The target is a DUF721 domain-containing protein from Desulfobacterales, and the sequence used here may cover just one domain of it. The binding site is mostly helical, with aliphatic and aromatic side chains lying among polar and charged ones. The binder is a nanobody (VHH).

Target sequence: MDHIKSIVQDVLKKYSAANKSDIFEICNIWESVVGKTIAQDSRPWKLKGNALEVRVSNASWTQQLTFLKADIIQKLNDRIGEKSIENIRFSVGHIPESS

Starting nanobody: QVQLVESGGGLVQAGGSLRLSCAVSGRISSINVVGWFRQAPGKEREFVAGITWVGGSTYVADSAKGRFTISRDNAKNSVYLQMDSLKPEDTALYYCAASLDLLQLLRPRPESYDYWGQGTQVTVSS

A model of the two together, with the target as the first chain:
């Protein structure tokens, strides 16, 4: 295994160990859960306890996604295979670039 | 792929009731929304009601509120449209459709639904 790749993986694992171990999985499945339209203007940011924080590009998304919150949570938990998410909080802000 | 098969259409008197069924099969884990659309002769296809596949949230068009109810039977992978207090203007070909896009519950557009049934005719006589 490449030494540099191993170091990067160790840093990401350590960074995610507290509250972010599942955020990469959630980001990877996000579009399949909500669909392309929603995914273009929203992005999971972090998992704080059992609450998922999702950034949206504008306030109109907050209203619509709040209506769909229970559906999103149920589908996320079904895909994860356990009931790890109990709430979603939406905030308007810059959508971070995917790396 | 997803297949949708409608049934339950027919001829009914004004004020009567019908229950439409939509059996859903195939790769159903990819579906987010199942909706009913209708198309009267010479008119564009219009949304009637929708339900989210997993959570069961519903949205009903204004023309059908208080008269139509959408529901889902998880055991049978079926969606139902209960139509009460039917009017002659409800006469149309009714389509079941499914979308991979959760937003299509709230902002339904026919062109954004990915799978369609063959349609079932509902005729309401005066």

Nothing here is measured in the lab: the structures and the effects on binding are all computational predictions. Numbering is sequential along each chain and follows no antibody scheme. Mutations are always in the nanobody, and each variant is compared with the best design so far, the incumbent.

The first variant is L105T, in CDR3, where the leucine packs against target Phe67. It ranks far lower, and no reliable binding pose emerges. Threonine is shorter and partly polar, so it probably makes a poor cover for an aromatic ring.

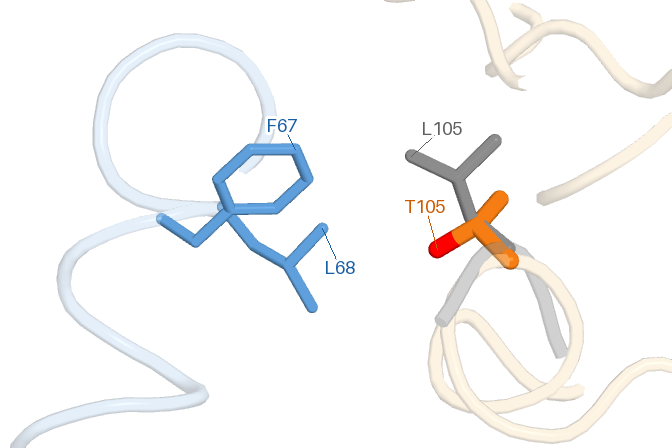
L105T beside target Phe67 and Leu68, with the old side chain in gray, the new one in orange and target residues in blue. Throughout, dashed lines are the polar contacts of just the one model drawn; some don't hold up in repeat predictions, and the text doesn't count them.

Next come L103G and L106G together. Leu103 rests on target Thr37, Ile38 and Trp61, and Leu106 on target Gln64, Phe67 and Leu68. The pair ranks far below the incumbent, with no convincing placement on the target. Glycines remove nonpolar surface and loosen the loop, either of which could hurt, and the loss cannot be divided between the positions.

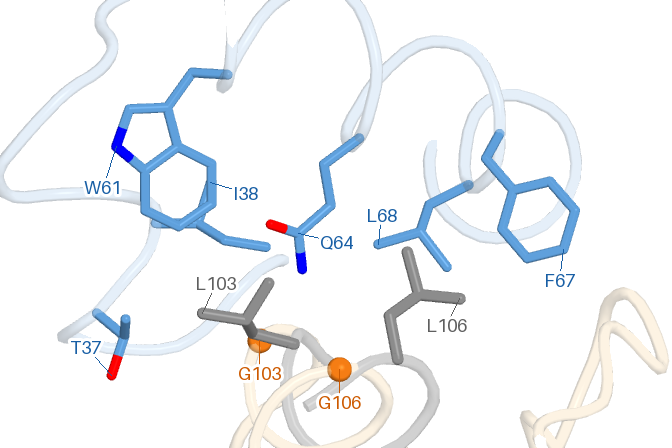
L103G and L106G with target Thr37, Ile38, Trp61, Gln64, Phe67 and Leu68.

L106N changes only the leucine lying on target Gln64, Phe67 and Leu68, and it ranks lower. The asparagine hydrogen-bonds to Gln64 and still touches Phe67, but Leu68 drops out. The polar bond apparently does not repay the lost hydrophobic packing.

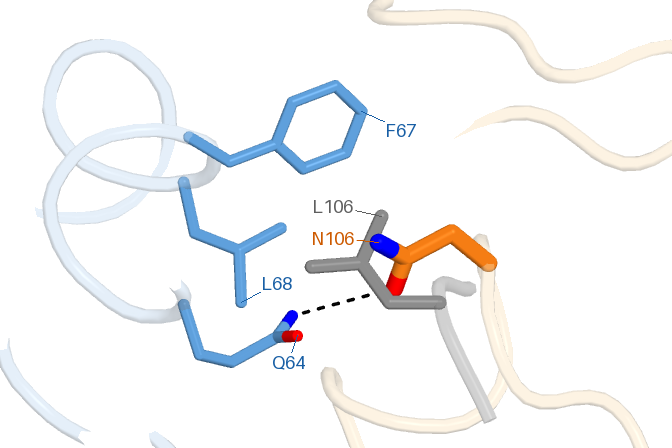
L106N with target Gln64, Phe67 and Leu68.

L106Q offers the same patch a longer amide in place of leucine. This also ranks lower, and its pose is uncertain. Extra reach does not seem to make a polar group suitable here.

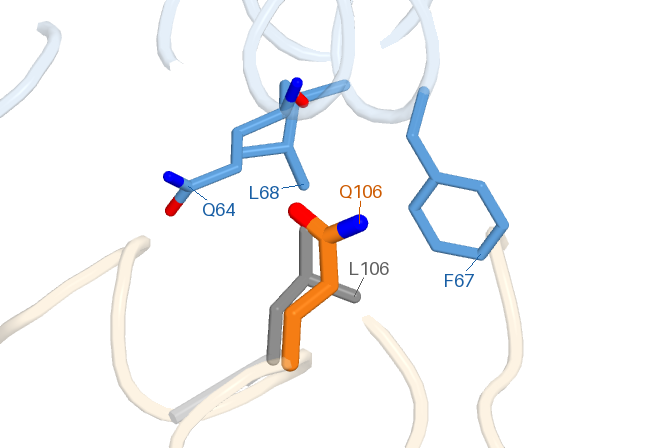
L106Q with target Gln64, Phe67 and Leu68.

L106F replaces that leucine with an aromatic ring. The ranking is again lower, without a trustworthy pose to inspect. Since phenylalanine is hydrophobic too, size or shape probably matters as well as polarity.

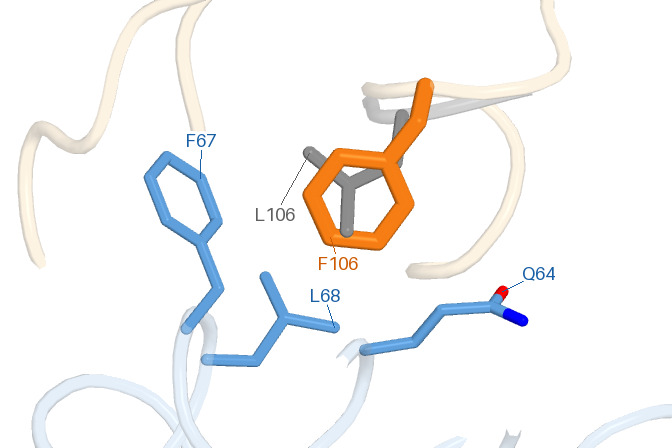
L106F with target Gln64, Phe67 and Leu68.

V33A trims the nanobody's Val33, a CDR1 residue with no consistent target contact. It ranks far lower, and the complex is no longer modelled with confidence. Contacts do not explain this, though the valine may support the binding loops from within.

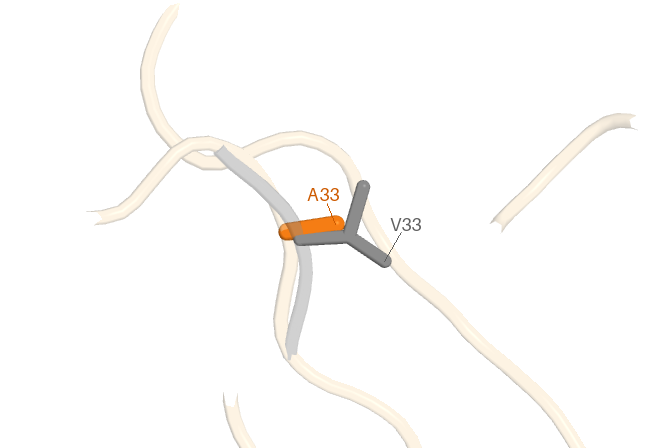
V33A laid onto the earlier design's pose, with no target residue close enough to draw.

The following variant combines S57W with L105H. Ser57, in CDR2, hydrogen-bonds to target Asp71, while Leu105 sits against target Phe67. Together they rank far lower and yield no dependable pose. Tryptophan swaps a small hydroxyl for a bulky ring system and histidine makes a nonpolar contact more polar, so either could be responsible.

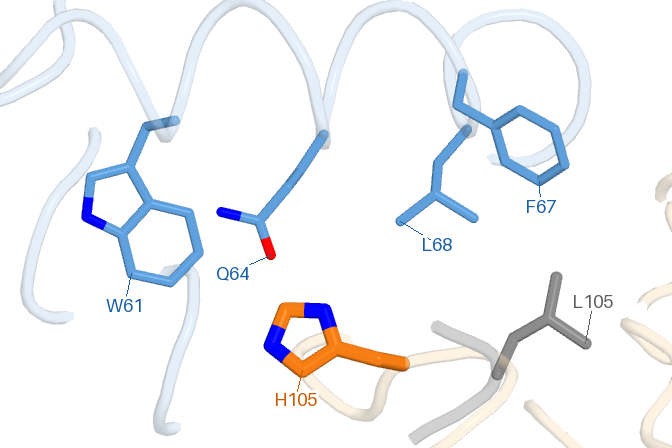
L105H laid onto the earlier design's pose, with target Trp61, Gln64, Phe67 and Leu68.

L105F with L106N alters two leucines that share target Phe67, the second also reaching Gln64 and Leu68. This one ranks far lower, with its pose unresolved. L106N alone costs less, which suggests that phenylalanine at 105 adds to the damage, at least in this pairing.

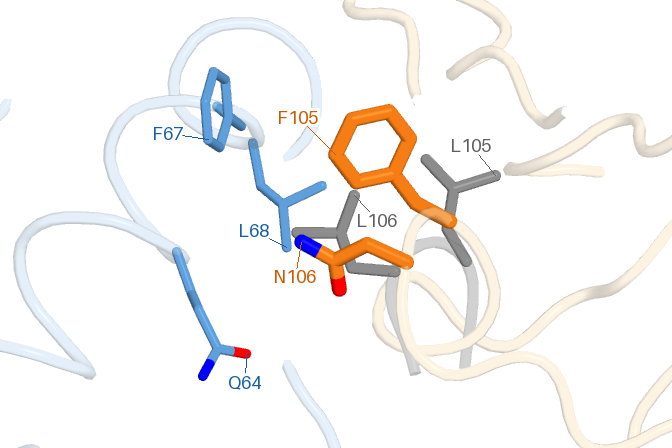
L105F and L106N with target Gln64, Phe67 and Leu68.

G56I adds a side chain in CDR2, where the glycine only grazes target Asp71. It ranks higher and becomes the incumbent. The isoleucine packs against target Ala70, Asp71 and Gln74, and its backbone hydrogen-bonds to Asp71. Nearby, the nanobody's Val54 picks up packing on Asp71 and Ser57 gains a backbone bond to it, while the backbone bonds from Val54 to Gln74 and from Gly55 to Asp71 disappear. The likely benefit is covering unused helix surface, since even polar side chains have carbon stretches to pack on.

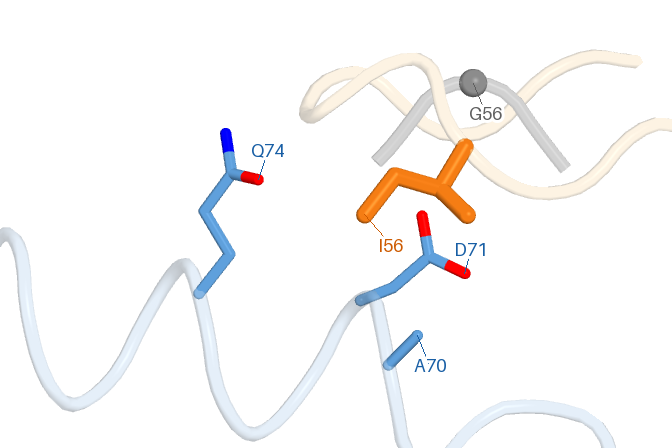
G56I with target Ala70, Asp71 and Gln74.

On that background, V54T puts a hydroxyl on a residue that leans against target Asp71 and Gln74. It ranks about level, so the incumbent stays. Threonine hydrogen-bonds to Asp71 and packs on Gln74 and Lys75, but the nanobody's Ile56 and Ser57 lose their backbone bonds to Asp71. That looks like a trade with no net gain.

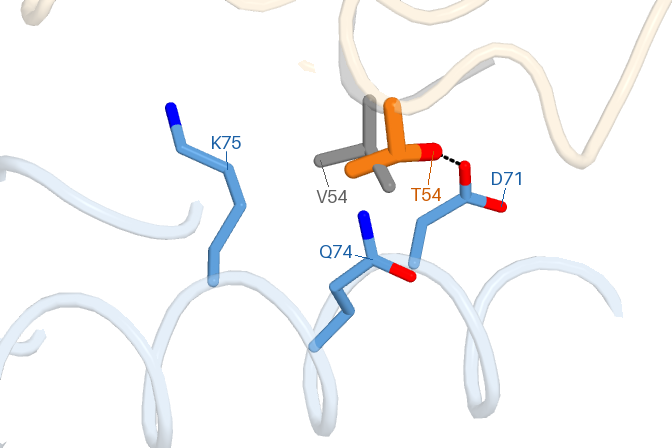
V54T with target Asp71, Gln74 and Lys75.

R107G removes the CDR3 arginine that hydrogen-bonds to target Gln64. The variant ranks lower, and the glycine makes no lasting contact. The missing bond is a plausible cause, as is a floppier loop.

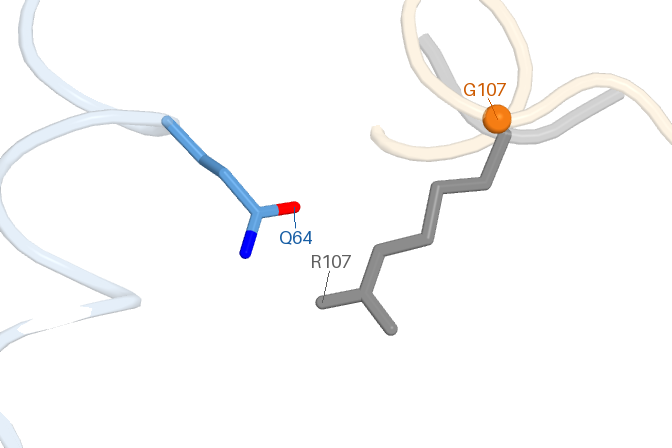
R107G with target Gln64.

L106N now returns alongside Ile56, again replacing the leucine on target Gln64, Phe67 and Leu68. It ranks lower here too. As before, asparagine bonds to Gln64 and keeps Phe67 but gives up Leu68. Relative to the incumbent, the nanobody's Leu103 gains packing on Gln64 and Leu105 on Phe67, yet this seems too little to offset an amide on a largely nonpolar patch.

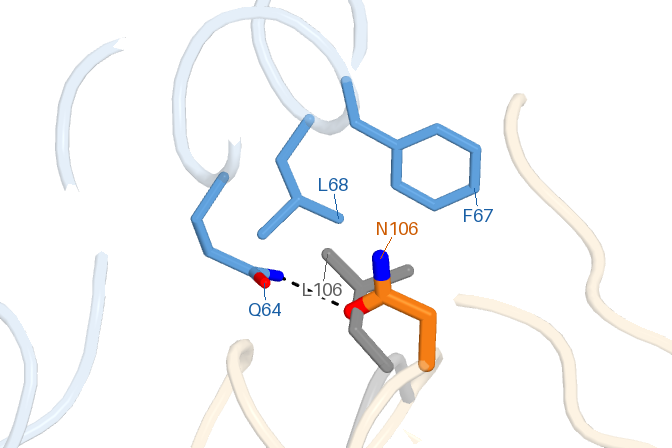
L106N in the Ile56 background, with target Gln64, Phe67 and Leu68.

L103I and L106I move the branch point of two leucines, the first on target Thr37, Ile38 and Trp61, the second on Gln64, Phe67 and Leu68. The pair ranks higher and takes over as incumbent. Ile103 keeps the same partners, while Ile106 holds Gln64 and Phe67 without Leu68, so losing Leu68 is unlikely to be the whole problem with asparagine. The contacts do not account for the gain. Branching next to the backbone might stiffen the loop or improve the fit, and neither mutation can be credited alone.

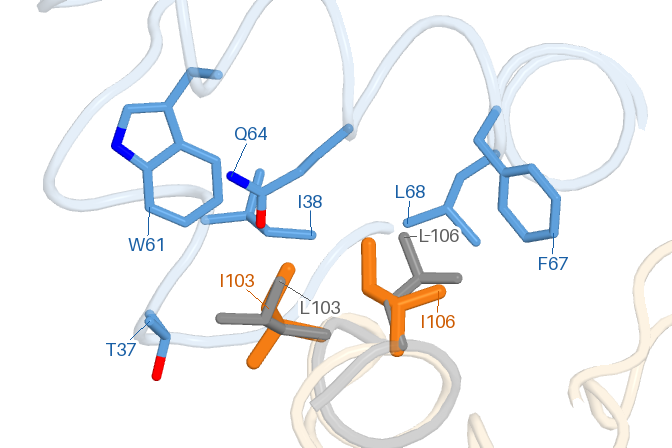
L103I and L106I with target Thr37, Ile38, Trp61, Gln64, Phe67 and Leu68.

V54T is tried on this new incumbent, where the valine still touches target Asp71 and Gln74. The ranking is essentially unchanged, and the valine is kept. Threonine again bonds to Asp71 and packs on Gln74 and Lys75 while Ile56 and Ser57 lose their backbone bonds, and this time the nanobody's Ile103 also reaches target Gln64. The same trade seems to cancel out.

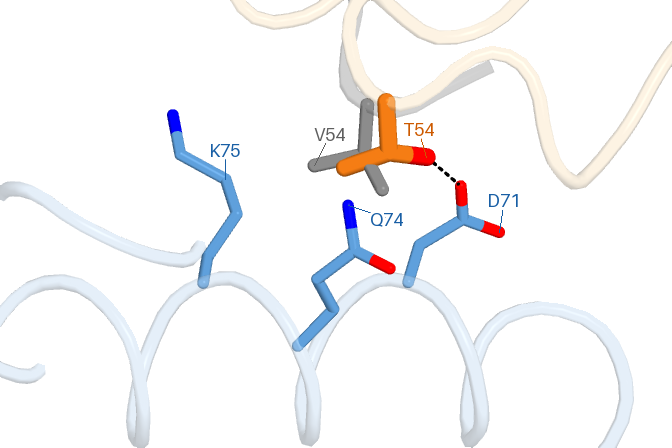
V54T in the Ile103 and Ile106 background, with target Asp71, Gln74 and Lys75.

D101H replaces a CDR3 aspartate that lies against target Gly35 and Thr37 and hydrogen-bonds to both the backbone and side chain of Thr37. It ranks far lower. Histidine finds no stable contact, and the disturbance spreads: the nanobody's Asn32 loses its bond to the backbone of target Val33, and Ile56 loses its bond and packing with Asp71. New contacts from the nanobody's Tyr59 to Phe67 and Leu105 to Leu68 do not compensate. The compact carboxylate probably anchors the pose in a way the larger ring cannot.

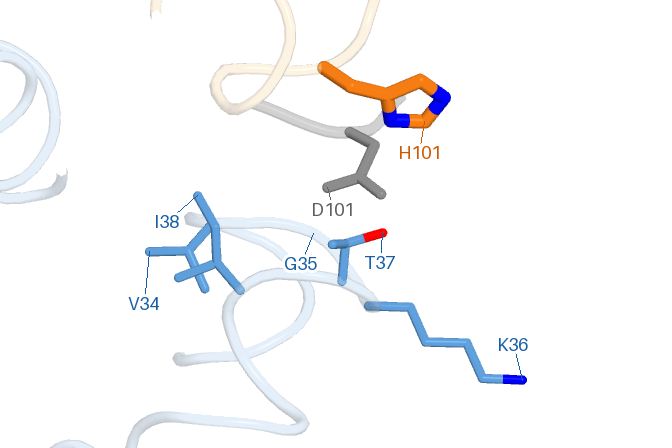
D101H with target Val34, Gly35, Lys36, Thr37 and Ile38.

R107Q puts a neutral amide where arginine hydrogen-bonds to target Gln64. It ranks about the same and is not carried forward. Glutamine keeps the bond, which, taken with the glycine result, suggests that a polar side chain reaching Gln64 matters more than positive charge.

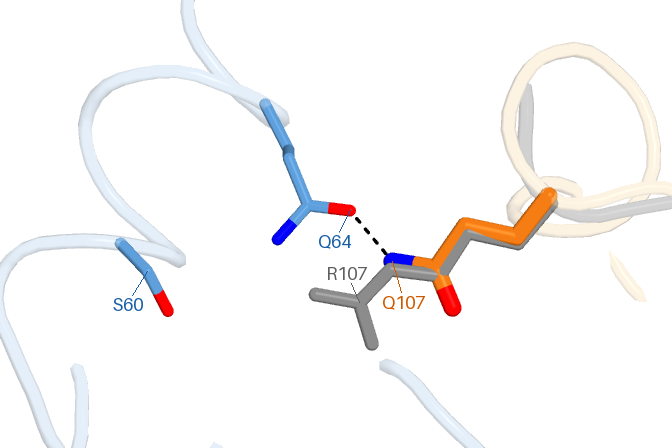
R107Q with target Ser60 and Gln64.

N32L changes the CDR1 asparagine that hydrogen-bonds to target Lys75 and to the backbone of target Val33. This variant ranks higher and replaces the incumbent. Leucine gives up those bonds and packs on target Val33 and Val34, while the nanobody's Val54 regains contact with Lys75. Burying the valines is probably worth more than polar bonds that water can also supply.

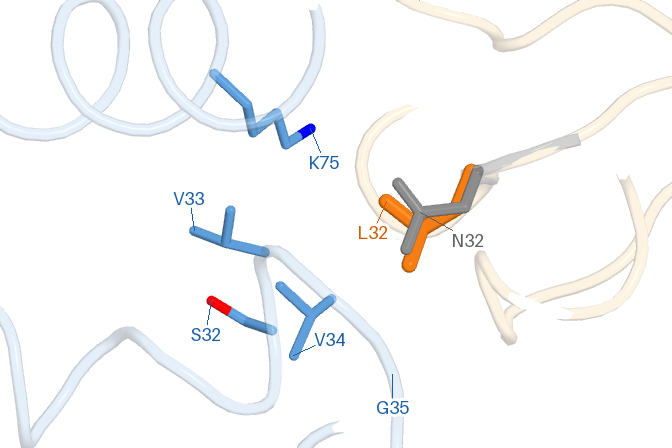
N32L with target Ser32, Val33, Val34, Gly35 and Lys75.

The best design overall carries N32L, G56I, L103I and L106I. It ranks far higher than the starting nanobody, and its interface is predicted with confidence.

Final nanobody: QVQLVESGGGLVQAGGSLRLSCAVSGRISSILVVGWFRQAPGKEREFVAGITWVGISTYVADSAKGRFTISRDNAKNSVYLQMDSLKPEDTALYYCAASLDLIQLIRPRPESYDYWGQGTQVTVSS

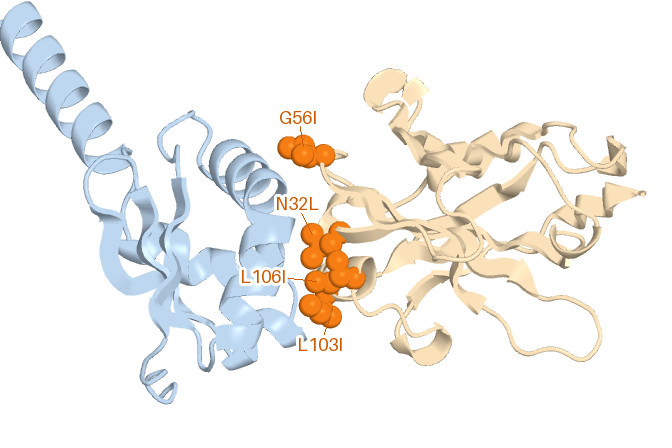
The whole final complex, with the target in pale blue, the nanobody in pale orange and side chains that differ from the start as orange spheres.

For this target, the predictions favor medium-sized aliphatic side chains over much of the site. In the nanobody, that means leucine at 32 against target Val33 and Val34, isoleucine at 56 along Ala70, Asp71 and Gln74, and the isoleucine pair at 103 and 106 covering Thr37, Ile38, Trp61, Gln64 and Phe67. The nanobody's Leu102, never varied, packs on target Val34, Ile38, Leu68 and Ile72 and makes a backbone-to-backbone hydrogen bond with Val34.

The favored polar contacts are specific: aspartate at 101 for target Thr37, and arginine or glutamine at 107 for Gln64. The nanobody's Thr52 and Ser57 hydrogen-bond to target Asp71, though neither is tested alone, and position 54 accepts valine or threonine.

The predictions argue against amides or phenylalanine at 106, histidine at 101, and glycine at 107 or at 103 and 106 together. They also favor keeping the nanobody's Val33 and Leu105, even though neither makes a steady target contact in the final model.